The target was a bacterial integral membrane protein, or possibly one domain of it: MNWLHLAAYFFGGIFLANVVPHFVSGMMGQPFQTPFAKPPGHGLSSSTVNVIWGFFNAVVGYLLVVRVGNFDLRSTRDVVALAAGALLISLRLAKHFGQFHGGNAPERS

The starting nanobody, numbered sequentially along the chain as the target is: QVQLVESGGGLVQAEGSLRLSCLVSGDLFEYYAKGWYRQAPGKQREFVARINYNGVTTYADSVRGRFTISKDNSKKTLYLQMGSLQPEDTAVYYCRLLSDDDYWGQGTQVTVSS

In silico complex, binder last:
Amino acid sequence: MNWLHLAAYFFGGIFLANVVPHFVSGMMGQPFQTPFAKPPGHGLSSSTVNVIWGFFNAVVGYLLVVRVGNFDLRSTRDVVALAAGALLISLRLAKHFGQFHGGNAPERS
Amino acid sequence: QVQLVESGGGLVQAEGSLRLSCLVSGDLFEYYAKGWYRQAPGKQREFVARINYNGVTTYADSVRGRFTISKDNSKKTLYLQMGSLQPEDTAVYYCRLLSDDDYWGQGTQVTVSS
Repeated sequence: MNWLHLAAYFFGGIFLANVVPHFVSGMMGQPFQTPFAKPPGHGLSSSTVNVIWGFFNAVVGYLLVVRVGNFDLRSTRDVVALAAGALLISLRLAKHFGQFHGGNAPERS
Repeated sequence: QVQLVESGGGLVQAEGSLRLSCLVSGDLFEYYAKGWYRQAPGKQREFVARINYNGVTTYADSVRGRFTISKDNSKKTLYLQMGSLQPEDTAVYYCRLLSDDDYWGQGTQVTVSS
């Protein structure tokens, strides 16, 4: 049992999931919250900065999953570890960004 | 601490107009989604309008085209311009700041007579 590899897959999933909001928003030409905008996590960074930030997260995710770990897509254990990290951060981000974009209180019109 | 204070309510005749204001004390007004809700006597509180951080607005179908939500970040004030008012718009109107702590104002009465 290699705990370093499972941890690498879990945190790799976190970074890979964090690509999605920044890369998508940036590619659609929309500013989005980043941890280094002012105030951190609340203020907006430009669409270009968000694309670059998304790419940075993708690189870190790759290094964790492929270079620190030896990820095997056919291994259920490896996939579950990655997916657990990805889901956890996705749910946390949904709550965090919902404060700004109205997602925490969806309204029927 | 964050406090929300509504004003601008009152009695108005049908087809009239009112402008509600909500003054928000504290920091971060401009970052959170914020909106208006209303509650008529004996009814559940219902959504009226919301404005997100980036200025995108959402309206309940019952008020679309008649009400306009807006904000002034420099004055930390949320507005609701209500036009073409009908007796069914009679309610207590509440200002809301959609943060993790979910802040509400005390409410302001709007009464529309026929």

Nothing here was measured, and every structure and effect on binding came from a prediction model.

The first step combined p.Tyr31Gly in the nanobody's CDR1 with p.Ser99Gly in CDR3, and was predicted to diminish binding. Neither the starting design nor this variant could be placed reliably on the target, so there were no contacts to explain the difference. The starting design remained the running best.

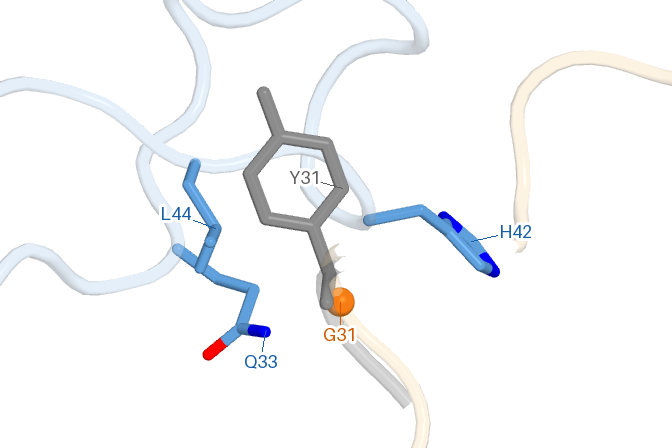
The p.Tyr31Gly site near target Gln33, His42 and Leu44, with the old binder laid onto the new pose, the old side chain gray, the new residue orange and the target's residues blue. These views use one predicted model apiece and draw its polar contacts as dashes; the text goes by what most predictions agree on, which may be fewer bonds.

In CDR2, p.Arg50Lys left predicted binding about the same. The lysine kept the positive charge and was modelled with a hydrogen bond to the backbone of target Gly102. With no dependable starting pose to compare it against, that bond could not be called a gain, and the arginine stayed.

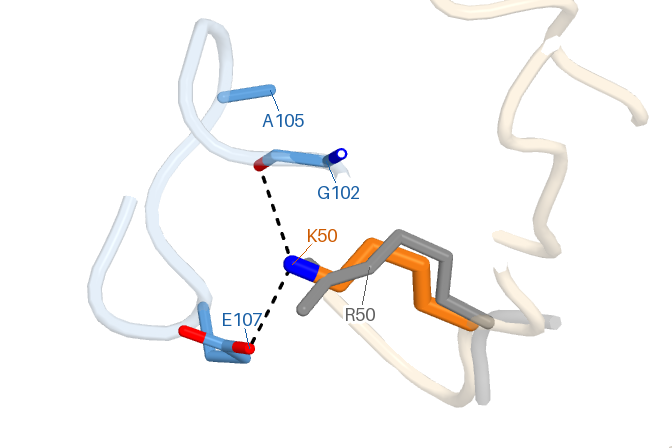
Close-up of p.Arg50Lys with target Gly102, Ala105 and Glu107.

The next step paired p.Asn52Leu with p.Tyr59Ile, both in CDR2, and was predicted to boost binding. Where the placement had been uncertain, Leu52 now rested against target His101, in a helix, while Ile59 only grazed target Ser109. A nonpolar side chain can sit well on a histidine ring, but neither substitution was tested alone, so the credit belonged to the pair. This became the running best.

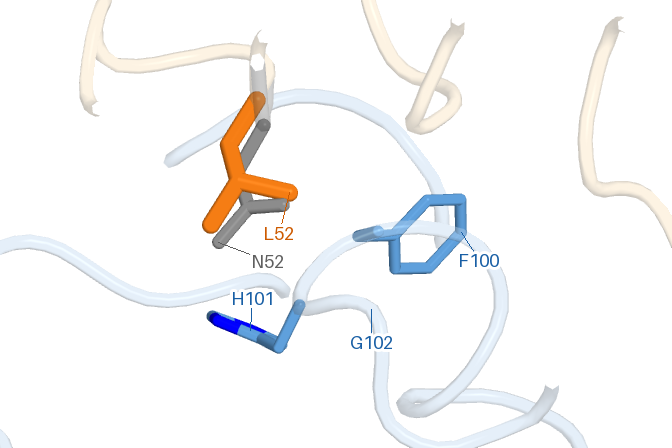
Close-up of p.Asn52Leu with target Phe100, His101 and Gly102.

Making p.Tyr31Gly together with p.Asp100Thr in CDR3 was predicted to diminish binding greatly. The nanobody's Tyr31 had lain against target Pro39, His42, Gly43 and Phe100, and its Asp100 had formed a backbone hydrogen bond with target Gln99. The variant had no reliable pose. Removing a whole aromatic ring was a plausible cause, though the threonine could have contributed, and both substitutions were dropped.

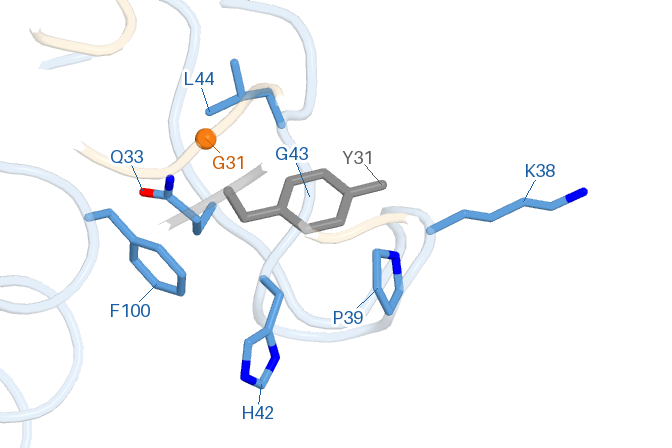
Close-up of p.Tyr31Gly with target residues including Pro39, His42, Gly43 and Phe100.

At the same CDR1 position, p.Tyr31Trp was predicted to boost binding. Tryptophan met the same target residues as tyrosine had: Pro39, His42 and Gly43 in a loop, and Phe100 in the helix. Proline and aromatic rings make good partners for a flat side chain, so the broader indole probably covered this patch more fully. Trp31 was carried forward.

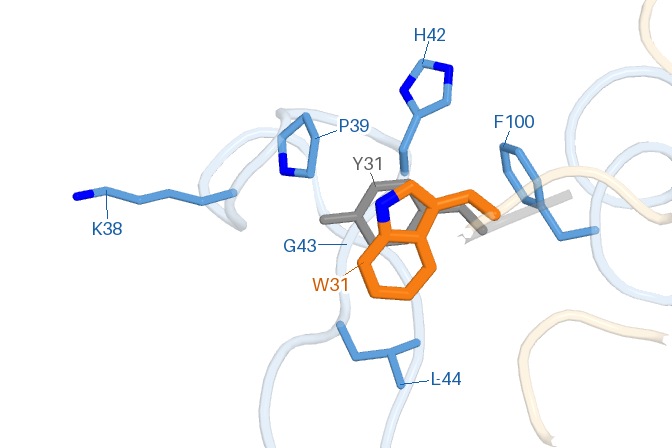
Close-up of p.Tyr31Trp with target residues including Pro39, His42, Gly43 and Phe100.

The CDR2 substitution p.Tyr53Asp was predicted to diminish binding sharply. Tyr53 had nestled against target Leu44, Phe100 and His101, and with aspartate in its place the model no longer settled on a pose. A short, charged side chain likely could neither cover this largely nonpolar surface nor make up for the water it would have to shed. The tyrosine was kept.

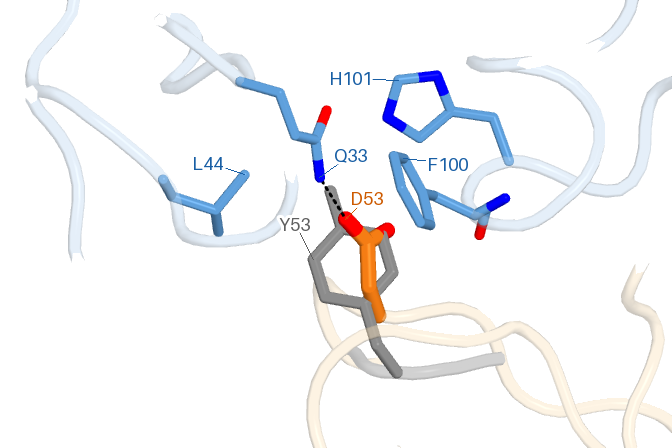
Close-up of p.Tyr53Asp with target Gln33, Leu44, Phe100 and His101.

With p.Ala33Arg in CDR1, the model predicted greatly diminished binding. The backbone of Ala33 had been hydrogen-bonded to the backbone of target Gln99, and the variant could not be docked with confidence. Such a bond requires the chains to approach closely, which suggested there was too little room for arginine. The running best was unchanged.

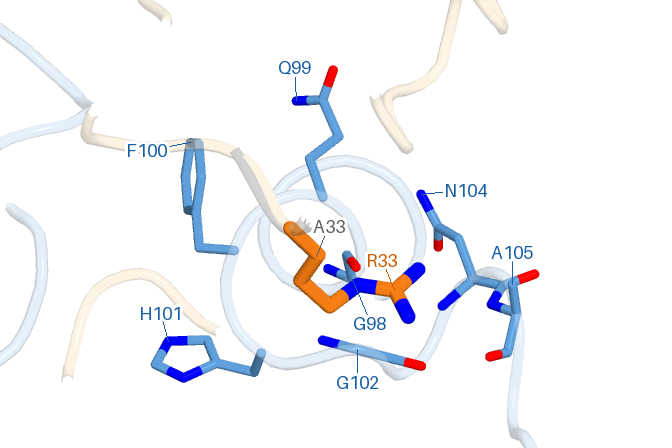
The p.Ala33Arg variant laid onto the earlier design's pose, with target residues including Gly98, Gln99, Phe100 and His101.

Two CDR3 substitutions, p.Leu98Asp and p.Ser99Leu, together made little difference to predicted binding. Leu98 had leaned on target Ala105, whereas Asp98 only skimmed target Gly98, Gln99 and Asn104. Leu99 brushed target Gln99 as lightly as the serine had. Elsewhere, the nanobody's Tyr37 stopped packing against target Glu107, as did its Asp100 against target Gln99. Those contacts may have mattered little, or opposing effects may have cancelled. Neither substitution was kept.

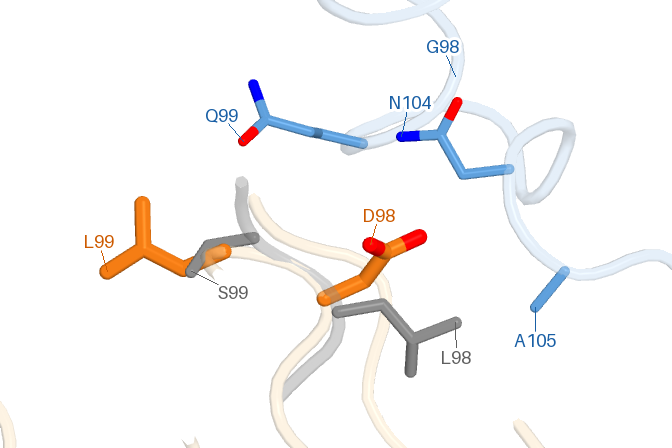
Close-up of p.Leu98Asp and p.Ser99Leu with target Gly98, Gln99, Asn104 and Ala105.

Back in CDR2, p.Leu52Phe was predicted to diminish binding severely. Leucine had fitted against target His101, but phenylalanine left the complex without a trustworthy pose. Since both side chains are hydrophobic, size and shape were the likelier problem, with a rigid ring perhaps unable to fit where the leucine had. Leu52 stayed.

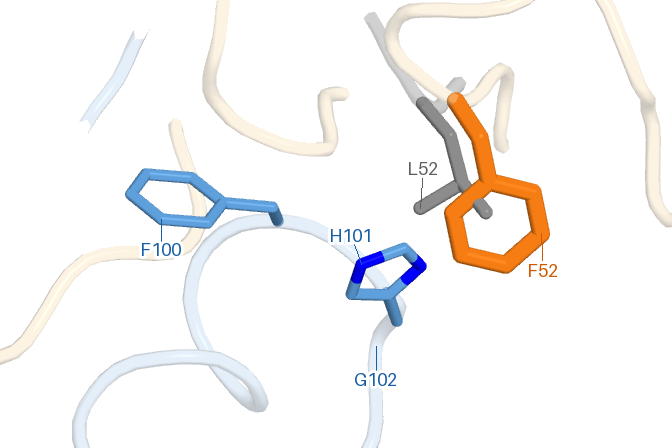
Close-up of p.Leu52Phe with target Phe100, His101 and Gly102.

On its own, p.Ser99Gln in CDR3 was predicted to boost binding. Like the serine before it, the new glutamine made only glancing contact with the target's Gln99. Nearby, the nanobody's Leu98 gained packing against target Asn104, while its Asp100 lost packing against target Gln99. A small shift in CDR3 was possible, but the contacts did not clearly explain the gain. The variant became the running best.

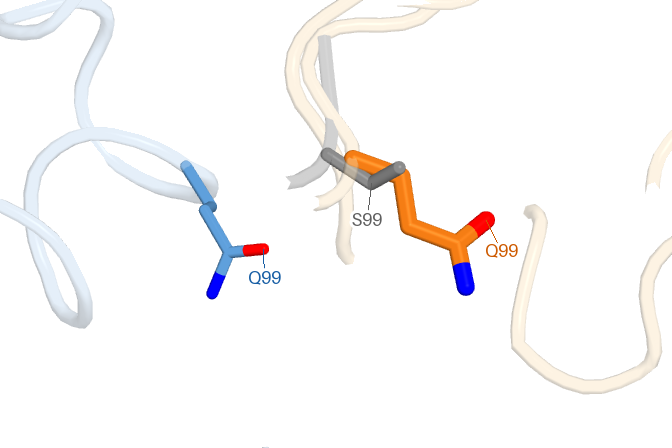
Close-up of p.Ser99Gln with the target's Gln99.

The step p.Leu28Gln, in CDR1, was predicted to diminish binding. Leu28 had sat against target Pro39 and His42, while glutamine lost the proline and only just reached the histidine. A polar amide was probably a poorer match for these rings than leucine's branched hydrocarbon, and the leucine was retained.

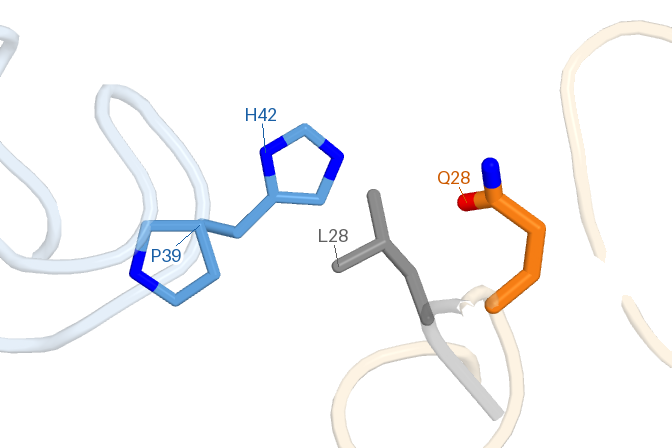
Close-up of p.Leu28Gln with target Pro39 and His42.

Combining p.Arg96Asp and p.Leu98Phe in CDR3 was predicted to diminish binding by a wide margin. Arg96 had formed a salt bridge with target Glu107, but Asp96 found no lasting partner. Leu98 had touched target Gly102, Asn104 and Ala105, whereas Phe98 packed only on Ala105 and made a backbone hydrogen bond with Asn104. The nanobody's Gln99 moved closer against the target's Gln99, but its Tyr37 lost both hydrogen bonding and packing with target Glu107, and its Arg50 lost a bond to the backbone of target Ala105. Reversing the charge beside a glutamate was the natural suspect, although the two effects were not separated. Both substitutions were discarded.

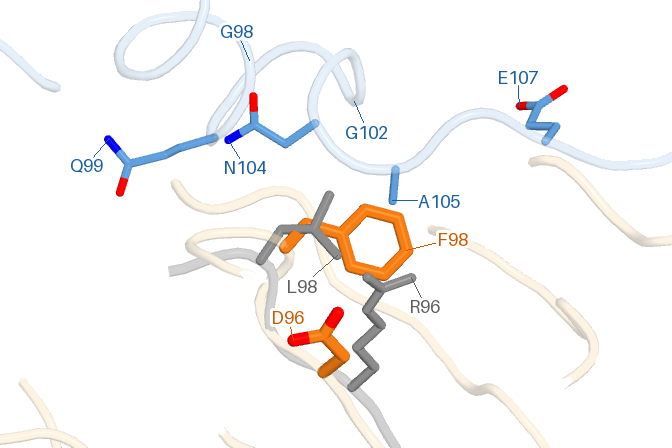
Close-up of p.Arg96Asp and p.Leu98Phe with target residues including Gly102, Asn104, Ala105 and Glu107.

Predicted binding held about level with p.Asp100Gly in CDR3. Glycine preserved the backbone hydrogen bond that aspartate had made with target Gln99, suggesting that this position worked through its main chain and had little need of the acid. The running best kept Asp100.

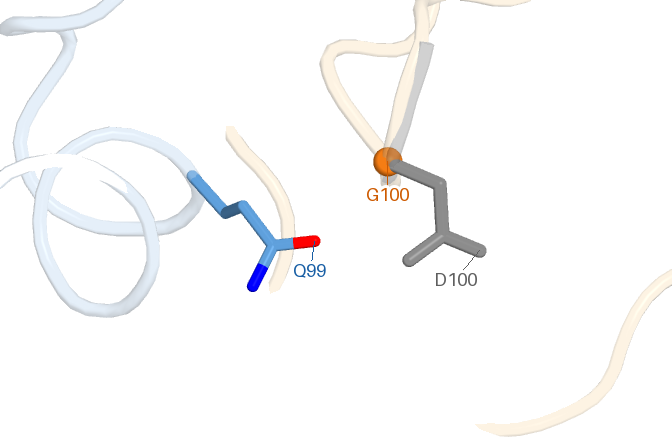
Close-up of p.Asp100Gly with target Gln99.

In CDR2, p.Thr58Met was predicted to boost binding. Threonine had rested on target Ser109, whereas methionine lay against target Glu107. The nanobody's Arg50 also gained a hydrogen bond to the backbone of target Gly102, while its Leu98 slipped off target Asn104. The longer, flexible side chain may have helped by packing along the hydrocarbon part of the glutamate and steadying that target loop. Met58 joined the running best.

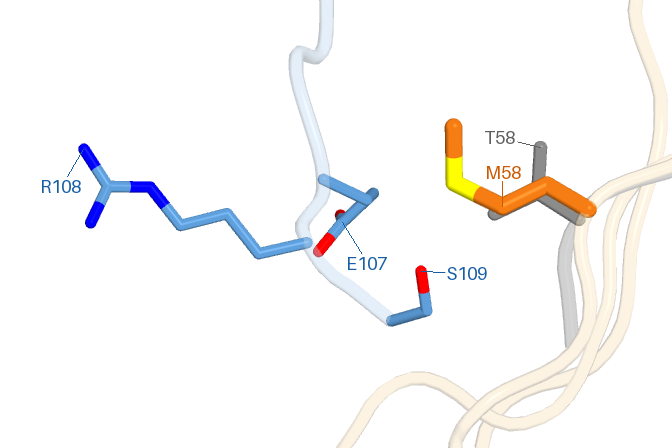
Close-up of p.Thr58Met with target Glu107, Arg108 and Ser109.

The CDR3 substitution p.Arg96Lys was predicted to diminish binding greatly. Arginine's salt bridge with target Glu107 disappeared, and lysine merely brushed target Ala105. The nanobody's Arg50 lost its bonds to the backbone of target Gly102 and Ala105, and its Leu98 lost target Gly102, although its Asp100 picked up target Lys95. Positive charge was evidently not enough, and arginine's longer reach and flat, forked tip were probably needed to hold the glutamate. Arg96 stayed.

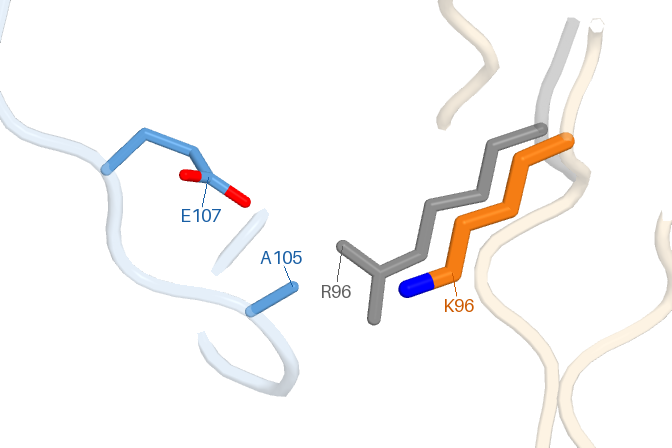
Close-up of p.Arg96Lys with target Ala105 and Glu107.

For p.Trp31Leu in CDR1, the prediction was for greatly diminished binding. Tryptophan had spanned target Pro39, His42, Gly43 and Phe100, and leucine gave no dependable pose. Taken with the tyrosine and glycine variants, this suggested that the patch called for a broad aromatic face, which a smaller hydrophobic side chain could not supply. The tryptophan was kept.

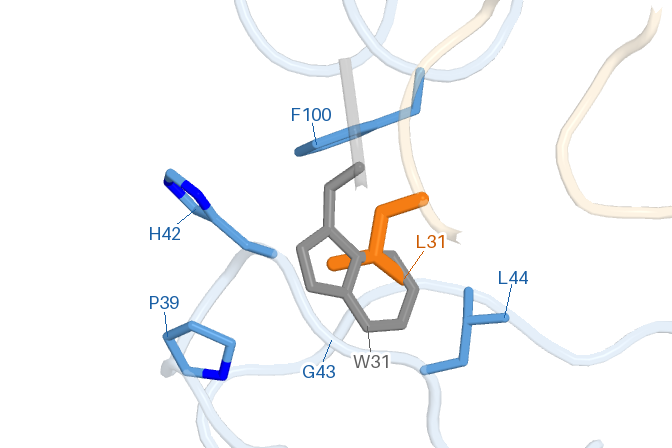
Close-up of p.Trp31Leu with target Pro39, His42, Gly43, Leu44 and Phe100.

Next door, p.Tyr32Trp was predicted to diminish binding steeply. Tyr32 had hydrogen-bonded to target His42 and packed against target His42, Gln99 and Phe100. Tryptophan lost the bond and made only faint contact with those residues. The nanobody's Arg50 also lost its bonds to target Gly102 and Ala105, and its Asp100 lost the bond to target Gln99. The bulkier ring, lacking tyrosine's hydroxyl, probably unseated the wider interface, and Tyr32 remained.

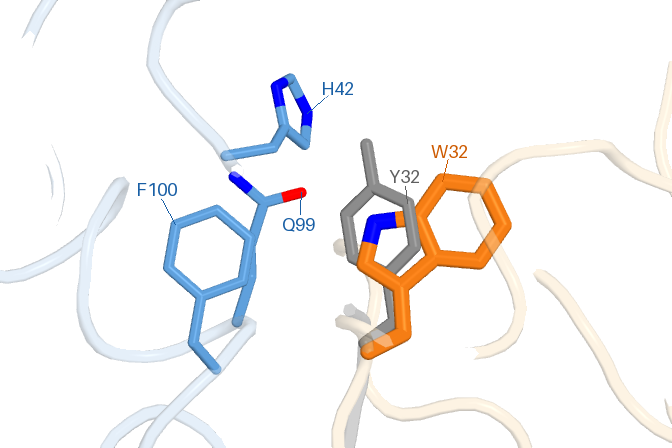
Close-up of p.Tyr32Trp with target His42, Gln99 and Phe100.

The best design overall carried p.Tyr31Trp, p.Asn52Leu, p.Thr58Met, p.Tyr59Ile and p.Ser99Gln. It had a confidently modelled interface and was predicted to bind far better than the starting nanobody.

Its sequence was: QVQLVESGGGLVQAEGSLRLSCLVSGDLFEWYAKGWYRQAPGKQREFVARILYNGVTMIADSVRGRFTISKDNSKKTLYLQMGSLQPEDTAVYYCRLLQDDDYWGQGTQVTVSS

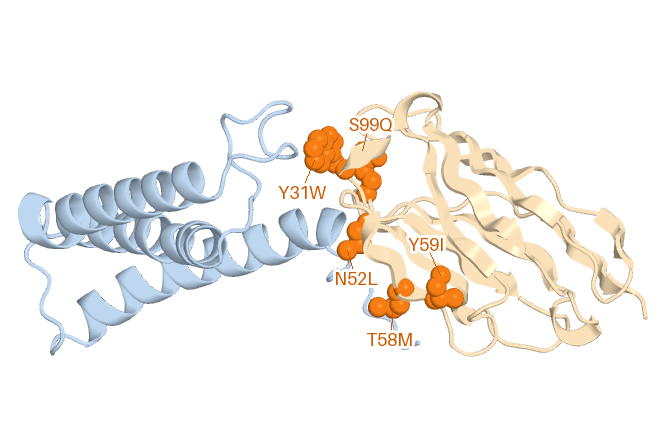
The whole final complex, with the target pale blue, the binder pale orange and the side chains that differ from the start as orange spheres.

The predictions favored covering the target's Pro39 to Leu44 loop and neighbouring helix with nonpolar and aromatic side chains. On the nanobody, that meant leucine at 28, tryptophan at 31, a hydrogen-bonding tyrosine at 32, leucine at 52 and tyrosine at 53. A small residue at 33 appeared to let the backbones meet at target Gln99, while position 100 needed little more than its main chain. Glutamine was preferred at 99, for reasons that stayed unclear.

The other anchor was target Glu107, modelled in salt bridges with the nanobody's Arg50 and Arg96, hydrogen-bonded to its Tyr37 and flanked by its Phe47 and Met58. There the predictions favored arginine specifically at 96 and methionine over threonine at 58. They argued against polar or charged replacements at 28 and 53, smaller side chains at 31, extra bulk at 32, 33 and 52, and giving up Arg96, even for another positive charge.